# Mutating an antibody Fv against an Ig-like domain of MuSK

The target is an Ig-like domain of rat muscle, skeletal receptor tyrosine protein kinase (MuSK): PVITTPLETVDALVEEVATFMCAVESYPQPEISWTRNKILIKLFDTRYSIRENGQLLTILSVEDSDDGIYCCTANNGVGGAVESCGALQ

The starting binder is an antibody Fv: VH: QVQLQQSGPRLVRPSQTLSLTCAISGDSISTRGVVWSWIRQSPSRGLEWLGRTIYFARFINDYAVSVKSRITVNPDTSRNQFTLQLNSVTPEDTALYYCARLETEDHSRWLLYWGQGTLVTVSS VL: QSALTQPASVSGSPGQSITISCTGTSSGVRPLESVSWYQQHPDKAPKVLLYDVSERPSGVSSRFSGSKSGNTASLTISGLQAEDQADYHCSSLNSNSEWVFGGGTKLTVL

Predicted complex (target, then binder):
Amino acid sequence: PVITTPLETVDALVEEVATFMCAVESYPQPEISWTRNKILIKLFDTRYSIRENGQLLTILSVEDSDDGIYCCTANNGVGGAVESCGALQ
Amino acid sequence: QVQLQQSGPRLVRPSQTLSLTCAISGDSISTRGVVWSWIRQSPSRGLEWLGRTIYFARFINDYAVSVKSRITVNPDTSRNQFTLQLNSVTPEDTALYYCARLETEDHSRWLLYWGQGTLVTVSS
Amino acid sequence: QSALTQPASVSGSPGQSITISCTGTSSGVRPLESVSWYQQHPDKAPKVLLYDVSERPSGVSSRFSGSKSGNTASLTISGLQAEDQADYHCSSLNSNSEWVFGGGTKLTVL
């Protein structure tokens, strides 16, 4: 897989929405996962919204504790996994 | 104990807007992080999640892709209720509609308090 | 993109154990996460039986158990009883964080 839109650093105020975009071109379709500070972000965590087949991560209401390094990892099972990271401030 | 009481018309004409209300007792619609959802059930498609509102300092809505262009969920803090509006309905929108509350305390989305269900028929 | 596949029907005799499967797609999607199971009797709202694959809420009989292996979750009902006759639905999140439900399984108690 190829990440076509690398993550950028995102600035957000407390209680605002923050969004990371990880656009991926891949054949076959990739599995995309997200981490914050190397800890996997679970789909059932209601503080996050994941859309666009995993490519868009949204933090619904930023808290001070959300600051950190966010990474997306794309893996299609054929090539090596690819990763991109950005910070939330 | 949380209770969800639904109300709204049971017959809607094609091209009109389906509008249903879910009144909440035993909890506040503005309890932080609680998920308030609409779900429908039909013989042809089974159970379908339609959308939700969730309160984190403000209400934040999200909708299923299949209905996103037609749906609105409206929280109302003064009446402690939330509504479903589904525009431009067709007979394929005929279904049993439920509102539901999702408890998220154990980082699992499992404690659903369901309304009683409202069968809405869309026909001429 | 994900779908959950359940058998349309299963049957069993009182006292037996039965298992209902719930399979997500195998191509390019995340494994099932936080699977829930619901029991629905005719004309009633669904009632949660299990959440997070195998956890039972208070008040749900220990005859209901759950497991997951790979992209397939299973609901097992042991000591089958007449009142277990109902529809059973699995649910999970898809890659868009949307709740999705299986097509449902009608359990007939013979």

Binder residues carry H: for the heavy chain or L: for the light, and unprefixed residues belong to the target. Numbering is sequential along each chain. Every structure and outcome here is a computed prediction, not a laboratory measurement.

The site spans loops and strands. At the start, the heavy chain meets the loop residues Thr46, Arg47 and Leu60, while the light chain meets Leu43 and the stretch from Ile50 to Gly54. Both reach Phe44 and the strand residue Arg51. Each design is made from, and compared with, the best so far, called the template.

## H:isoleucine 60 to histidine

Introduced into this binder, histidine at H:60 is a large predicted improvement for binding. In CDR-H2, isoleucine only rests against Leu60. Histidine keeps that contact and adds a hydrogen bond to the Leu60 backbone, which a hydrocarbon side chain cannot make. This plausibly explains the gain, although contacts also shift elsewhere. The design becomes the template.

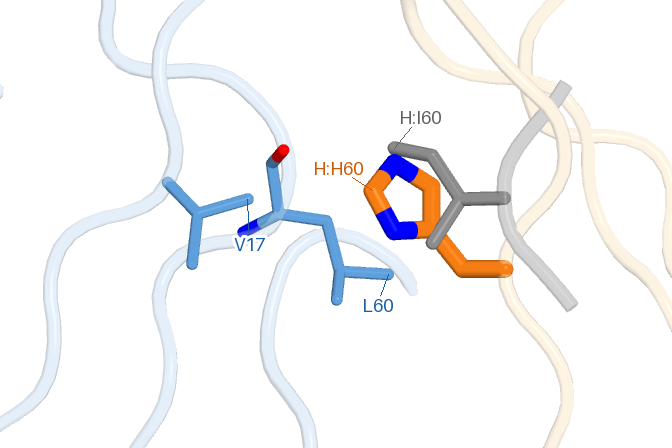
H:isoleucine 60 to histidine beside Val17 and Leu60, with the old side chain gray, the new one orange and target residues blue. These views use one predicted model apiece and draw its polar contacts as dashes; the text counts only contacts that most of the models share.

## H:arginine 52 to tyrosine and L:serine 97 to tyrosine

By the model's reckoning, this variant is a weaker binder than the template. H:Tyr52 finds no steady partner, while L:Tyr97 reaches Leu43, Ile50, Gly54 and the Ile32 backbone. However, the backbones of H:Tyr63 and L:Asn96 lose their hydrogen bonds to Arg51, which may outweigh the added packing. Neither mutation is kept.

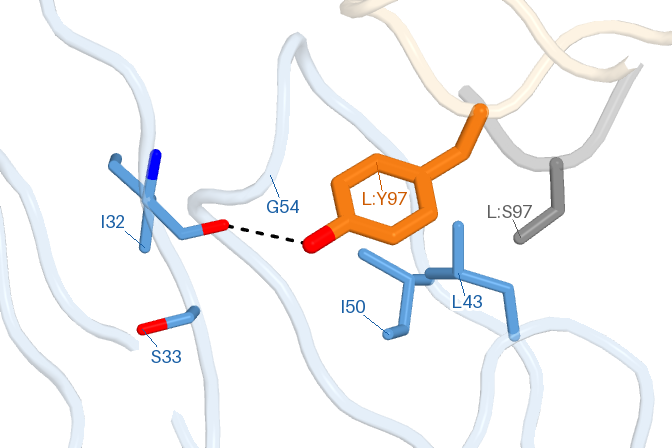
L:serine 97 to tyrosine among Ile32, Leu43, Ile50 and Gly54.

## H:histidine 107 to phenylalanine, L:leucine 93 to glutamine and L:asparagine 96 to threonine

This set is predicted to underperform the template by a wide margin and is dropped. H:Phe107 only grazes Asp45, where histidine packed, while L:Gln93 adds hydrogen bonds to the Leu43 and Phe44 backbone. L:Thr96 gives up asparagine's bonds to Arg51, Glu52 and Asn53, and the salt bridge from L:Glu98 to Arg51 disappears. Damage to this polar network is a likely cause.

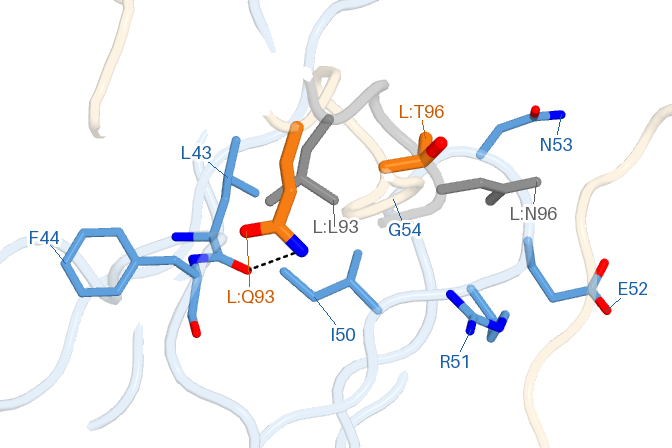
L:asparagine 96 to threonine and L:leucine 93 to glutamine, with Leu43, Phe44 and Ile50 through Gly54.

## H:phenylalanine 56 to arginine and H:tryptophan 110 to phenylalanine

This variant is expected to gain affinity. Like the ring it replaces, H:Arg56 lies against Arg47 and Leu60, but it also hydrogen bonds to the backbone and side chain of Thr46. H:Phe110 loses tryptophan's contact with Phe44. The new bonds may more than repay that loss, and both mutations enter the template.

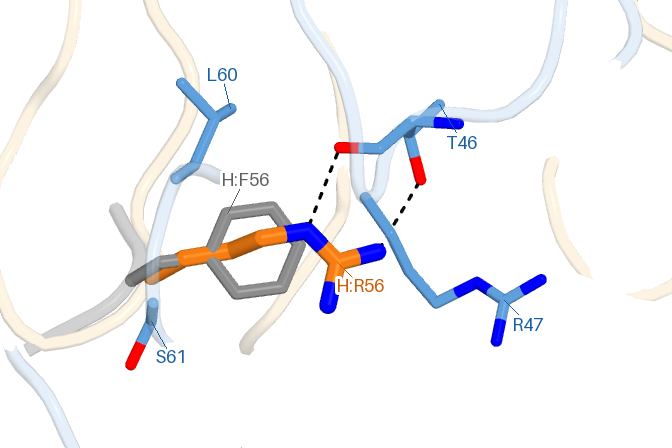
H:phenylalanine 56 to arginine beside Thr46, Arg47, Leu60 and Ser61.

## H:arginine 56 to serine, H:serine 108 to arginine and L:arginine 30 to lysine

With these mutations, the binder is predicted to grip the target far worse. In the template, H:Arg56 bonds to Thr46, H:Ser108 brushes Phe44 and L:Arg30 rests on Glu31. The variant cannot be placed reliably on the target, so no new contacts are available to explain the result. The template stands.

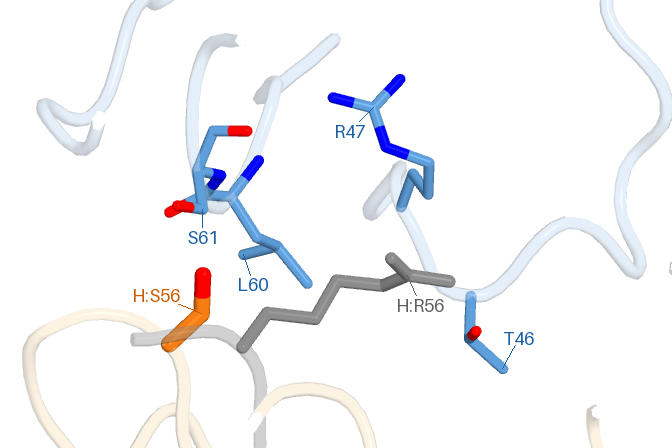
H:arginine 56 to serine near Thr46, Arg47 and Leu60.

## H:glycine 33 to tyrosine and H:arginine 56 to tyrosine

When this pair is modeled, the complex is destabilized. H:Tyr33 adds packing against Arg47. H:Tyr56 packs broadly and still bonds to Thr46, but no longer to its backbone, suggesting that aromatic bulk does not replace that bond. Both are discarded.

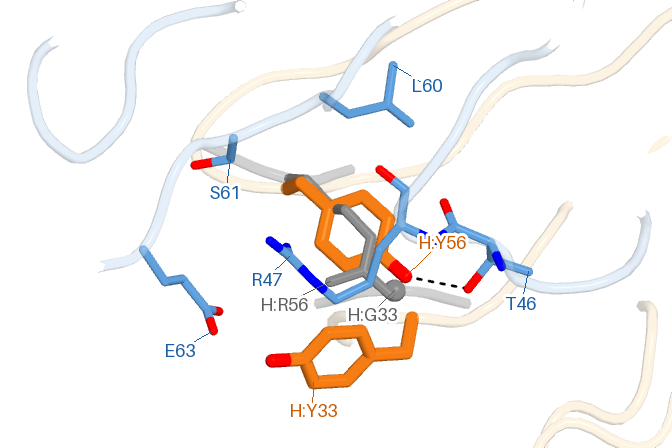
H:arginine 56 to tyrosine and H:glycine 33 to tyrosine, with Thr46, Arg47 and Leu60.

## H:leucine 102 to glutamate, H:histidine 107 to aspartate and L:serine 34 to tyrosine

Introduced together, these mutations are a predicted improvement for binding. In CDR-L1, serine scarcely reaches Phe44, whereas L:Tyr34 covers both Leu43 and Phe44. From CDR-H3, H:Asp107 and the unchanged H:Thr104 also settle against Phe44, while H:102 has no steady contact before or after. Better enclosure of this hydrophobic patch may explain the gain, though no single mutation can be credited. All three join the template.

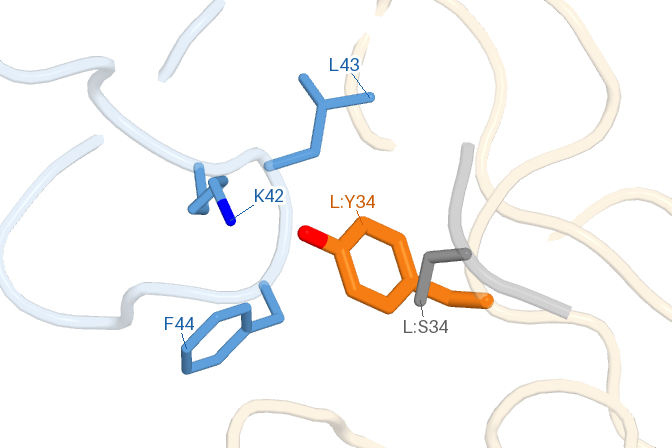
L:serine 34 to tyrosine beside Lys42, Leu43 and Phe44.

## H:arginine 32 to tyrosine and L:tyrosine 34 to phenylalanine

The model rates this variant a far weaker binder than the template, which is retained. The mutations remove the charge that pairs H:Arg32 with Glu63 and the hydroxyl of the ring covering Leu43 and Phe44. Either could matter, but the predicted arrangement is too uncertain to interpret.

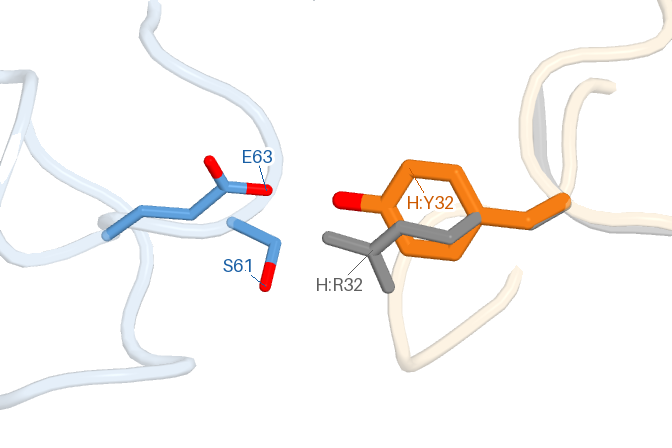
H:arginine 32 to tyrosine near Ser61 and Glu63, with the variant laid onto the template's pose.

## H:arginine 52 to tyrosine, H:arginine 56 to leucine and L:asparagine 96 to aspartate

In the prediction, this set underperforms the template. H:Tyr52 removes a positive charge close to Arg51, and L:Asp96 keeps the bonds to Arg51 and Asn53 while trading Glu52 for Gly54. H:Leu56 holds only Leu60 and has no polar group to offer Thr46. Lost hydrogen bonds, here and elsewhere, may outweigh any relief of repulsion. None is kept.

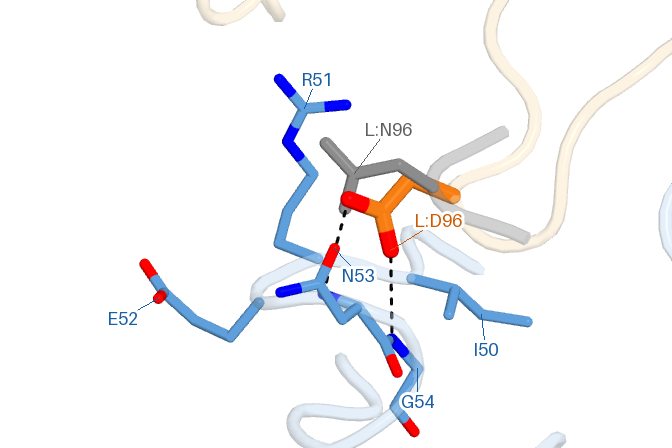
L:asparagine 96 to aspartate alongside Ile50 through Gly54.

## H:arginine 56 to glutamine

The glutamine variant is expected to keep roughly the template's affinity. It retains the bond to the Thr46 backbone and the packing on Leu60, while losing arginine's other contacts with Thr46 and Arg47. This single mutation suggests that the retained contacts matter more than positive charge. Arginine stays in the template.

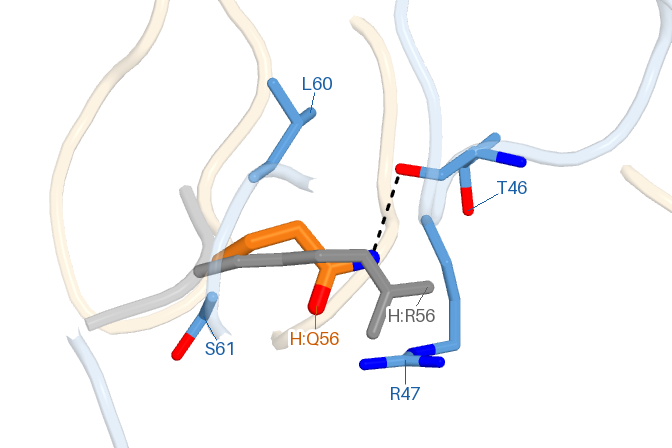
H:arginine 56 to glutamine beside Thr46, Arg47 and Leu60.

## L:serine 95 to glutamate

With glutamate at L:95, the binder's predicted grip is about the same. The hydrogen bond to Gly54 joins backbone to backbone and survives the change, which probably explains the tolerance. Added packing on Asn53 brings no evident benefit, and serine stays.

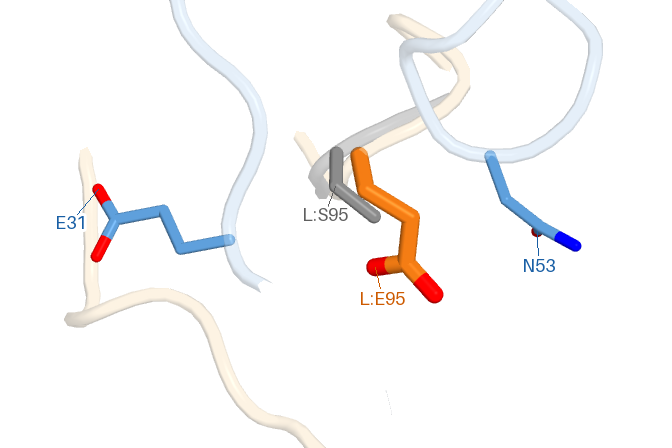
L:serine 95 to glutamate near Glu31 and Asn53.

## H:serine 108 to tryptophan and H:arginine 109 to histidine

Modeling these mutations gives a less stable complex. H:Trp108 gains packing on Phe44, and H:His109 still touches that ring, but arginine's bond to the Phe44 backbone and its reach to Thr46 are gone. H:Thr104 and H:Asp107 also leave Phe44. The new bulk seems a poor exchange, and the template is unchanged.

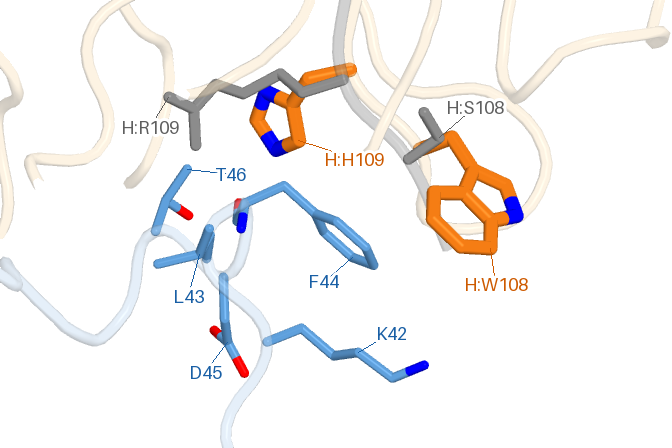
H:arginine 109 to histidine and H:serine 108 to tryptophan, with Lys42 through Thr46.

## H:isoleucine 54 to serine and H:arginine 56 to valine

Introduced into the template, this pair is a large predicted setback and is dropped. H:Ser54 loses isoleucine's contact with Leu60, and H:Val56 merely skims the surface. H:Gly33, H:Val35 and H:Arg109 lose contacts with Thr46 as well, so shortening both side chains appears to loosen the surrounding interface.

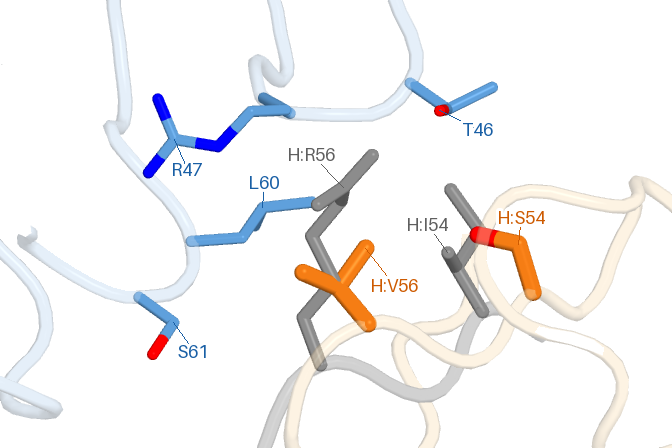
H:arginine 56 to valine and H:isoleucine 54 to serine, with Thr46, Arg47 and Leu60.

## H:aspartate 107 to serine and L:serine 97 to aspartate

This variant is expected to lose affinity. H:Ser107 still meets Phe44, but H:Arg109 shifts its hydrogen bond from the Phe44 backbone to that of Leu43 and leaves Thr46. L:Asp97 gives up serine's bond to the Ile50 backbone and sets a charged side chain against nonpolar Leu43. Either change could be costly, and neither is kept.

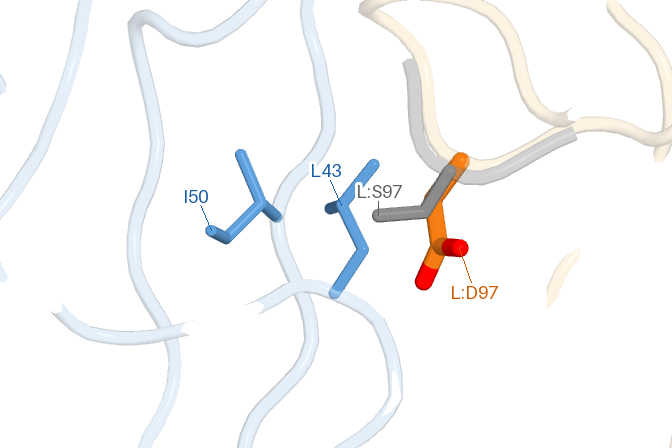
L:serine 97 to aspartate beside Leu43 and Ile50.

## H:isoleucine 54 to tryptophan, H:arginine 109 to serine and L:glutamate 33 to methionine

With these mutations, the modeled grip is far worse. H:Trp54 keeps Leu60, reaches Phe44 and bonds to the Thr46 backbone, and L:Met33 settles on Leu43. H:Ser109, however, loses arginine's hold on Phe44 and Thr46, while H:Gly33 and H:Val35 lose their Thr46 contacts. These losses may dominate, though the contacts do not clearly explain so large a fall. The set is discarded.

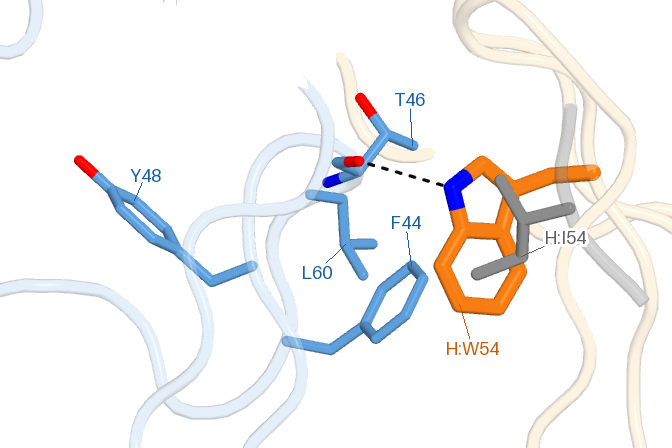
H:isoleucine 54 to tryptophan among Phe44, Thr46, Tyr48 and Leu60.

## The resulting design

The best design overall is the last template: VH: QVQLQQSGPRLVRPSQTLSLTCAISGDSISTRGVVWSWIRQSPSRGLEWLGRTIYRARFHNDYAVSVKSRITVNPDTSRNQFTLQLNSVTPEDTALYYCAREETEDDSRFLLYWGQGTLVTVSS VL: QSALTQPASVSGSPGQSITISCTGTSSGVRPLEYVSWYQQHPDKAPKVLLYDVSERPSGVSSRFSGSKSGNTASLTISGLQAEDQADYHCSSLNSNSEWVFGGGTKLTVL

It carries H:Arg56, H:His60, H:Glu102, H:Asp107, H:Phe110 and L:Tyr34. It is predicted to bind far better than the start, and its interface is modeled with confidence.

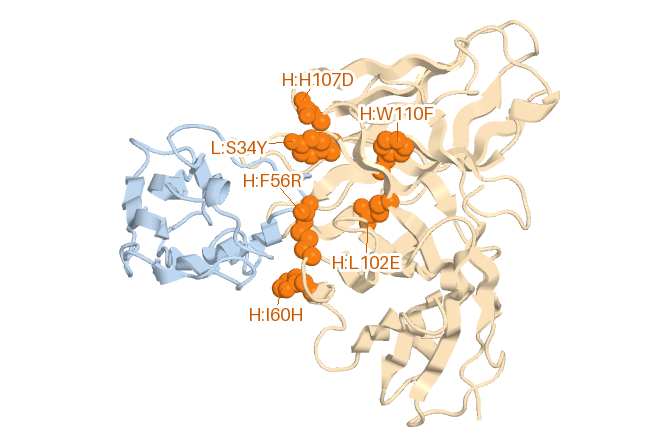
The final complex, with the target pale blue, the binder pale orange and side chains that differ from the start as orange spheres.

## What this target wants from a binder

Around Thr46 and Leu60, the predictions favor a long hydrogen bond donor at H:56, either arginine or glutamine, that reaches the Thr46 backbone while packing on Leu60. They favor histidine over isoleucine at H:60, although only its packing on Leu60 persists in the final model.

Around Leu43 and Phe44, they favor an enclosure formed by the ring of L:Tyr34, the small polar H:Thr104 and H:Asp107, and the long H:Arg109. Along Ile50 to Gly54, they favor compact hydrogen bonding residues, L:Asn96 and L:Ser97, while L:95 accepts serine or glutamate. The best design also matches charges, pairing H:Asp62 and L:Glu98 with Arg51, and H:Arg32 with Glu63.

The predictions disfavor short or purely hydrophobic side chains at H:56, shortening H:Arg109, and bulk gained at the cost of existing backbone hydrogen bonds. These cautions rest on combined mutations, so the share of each position remains an inference.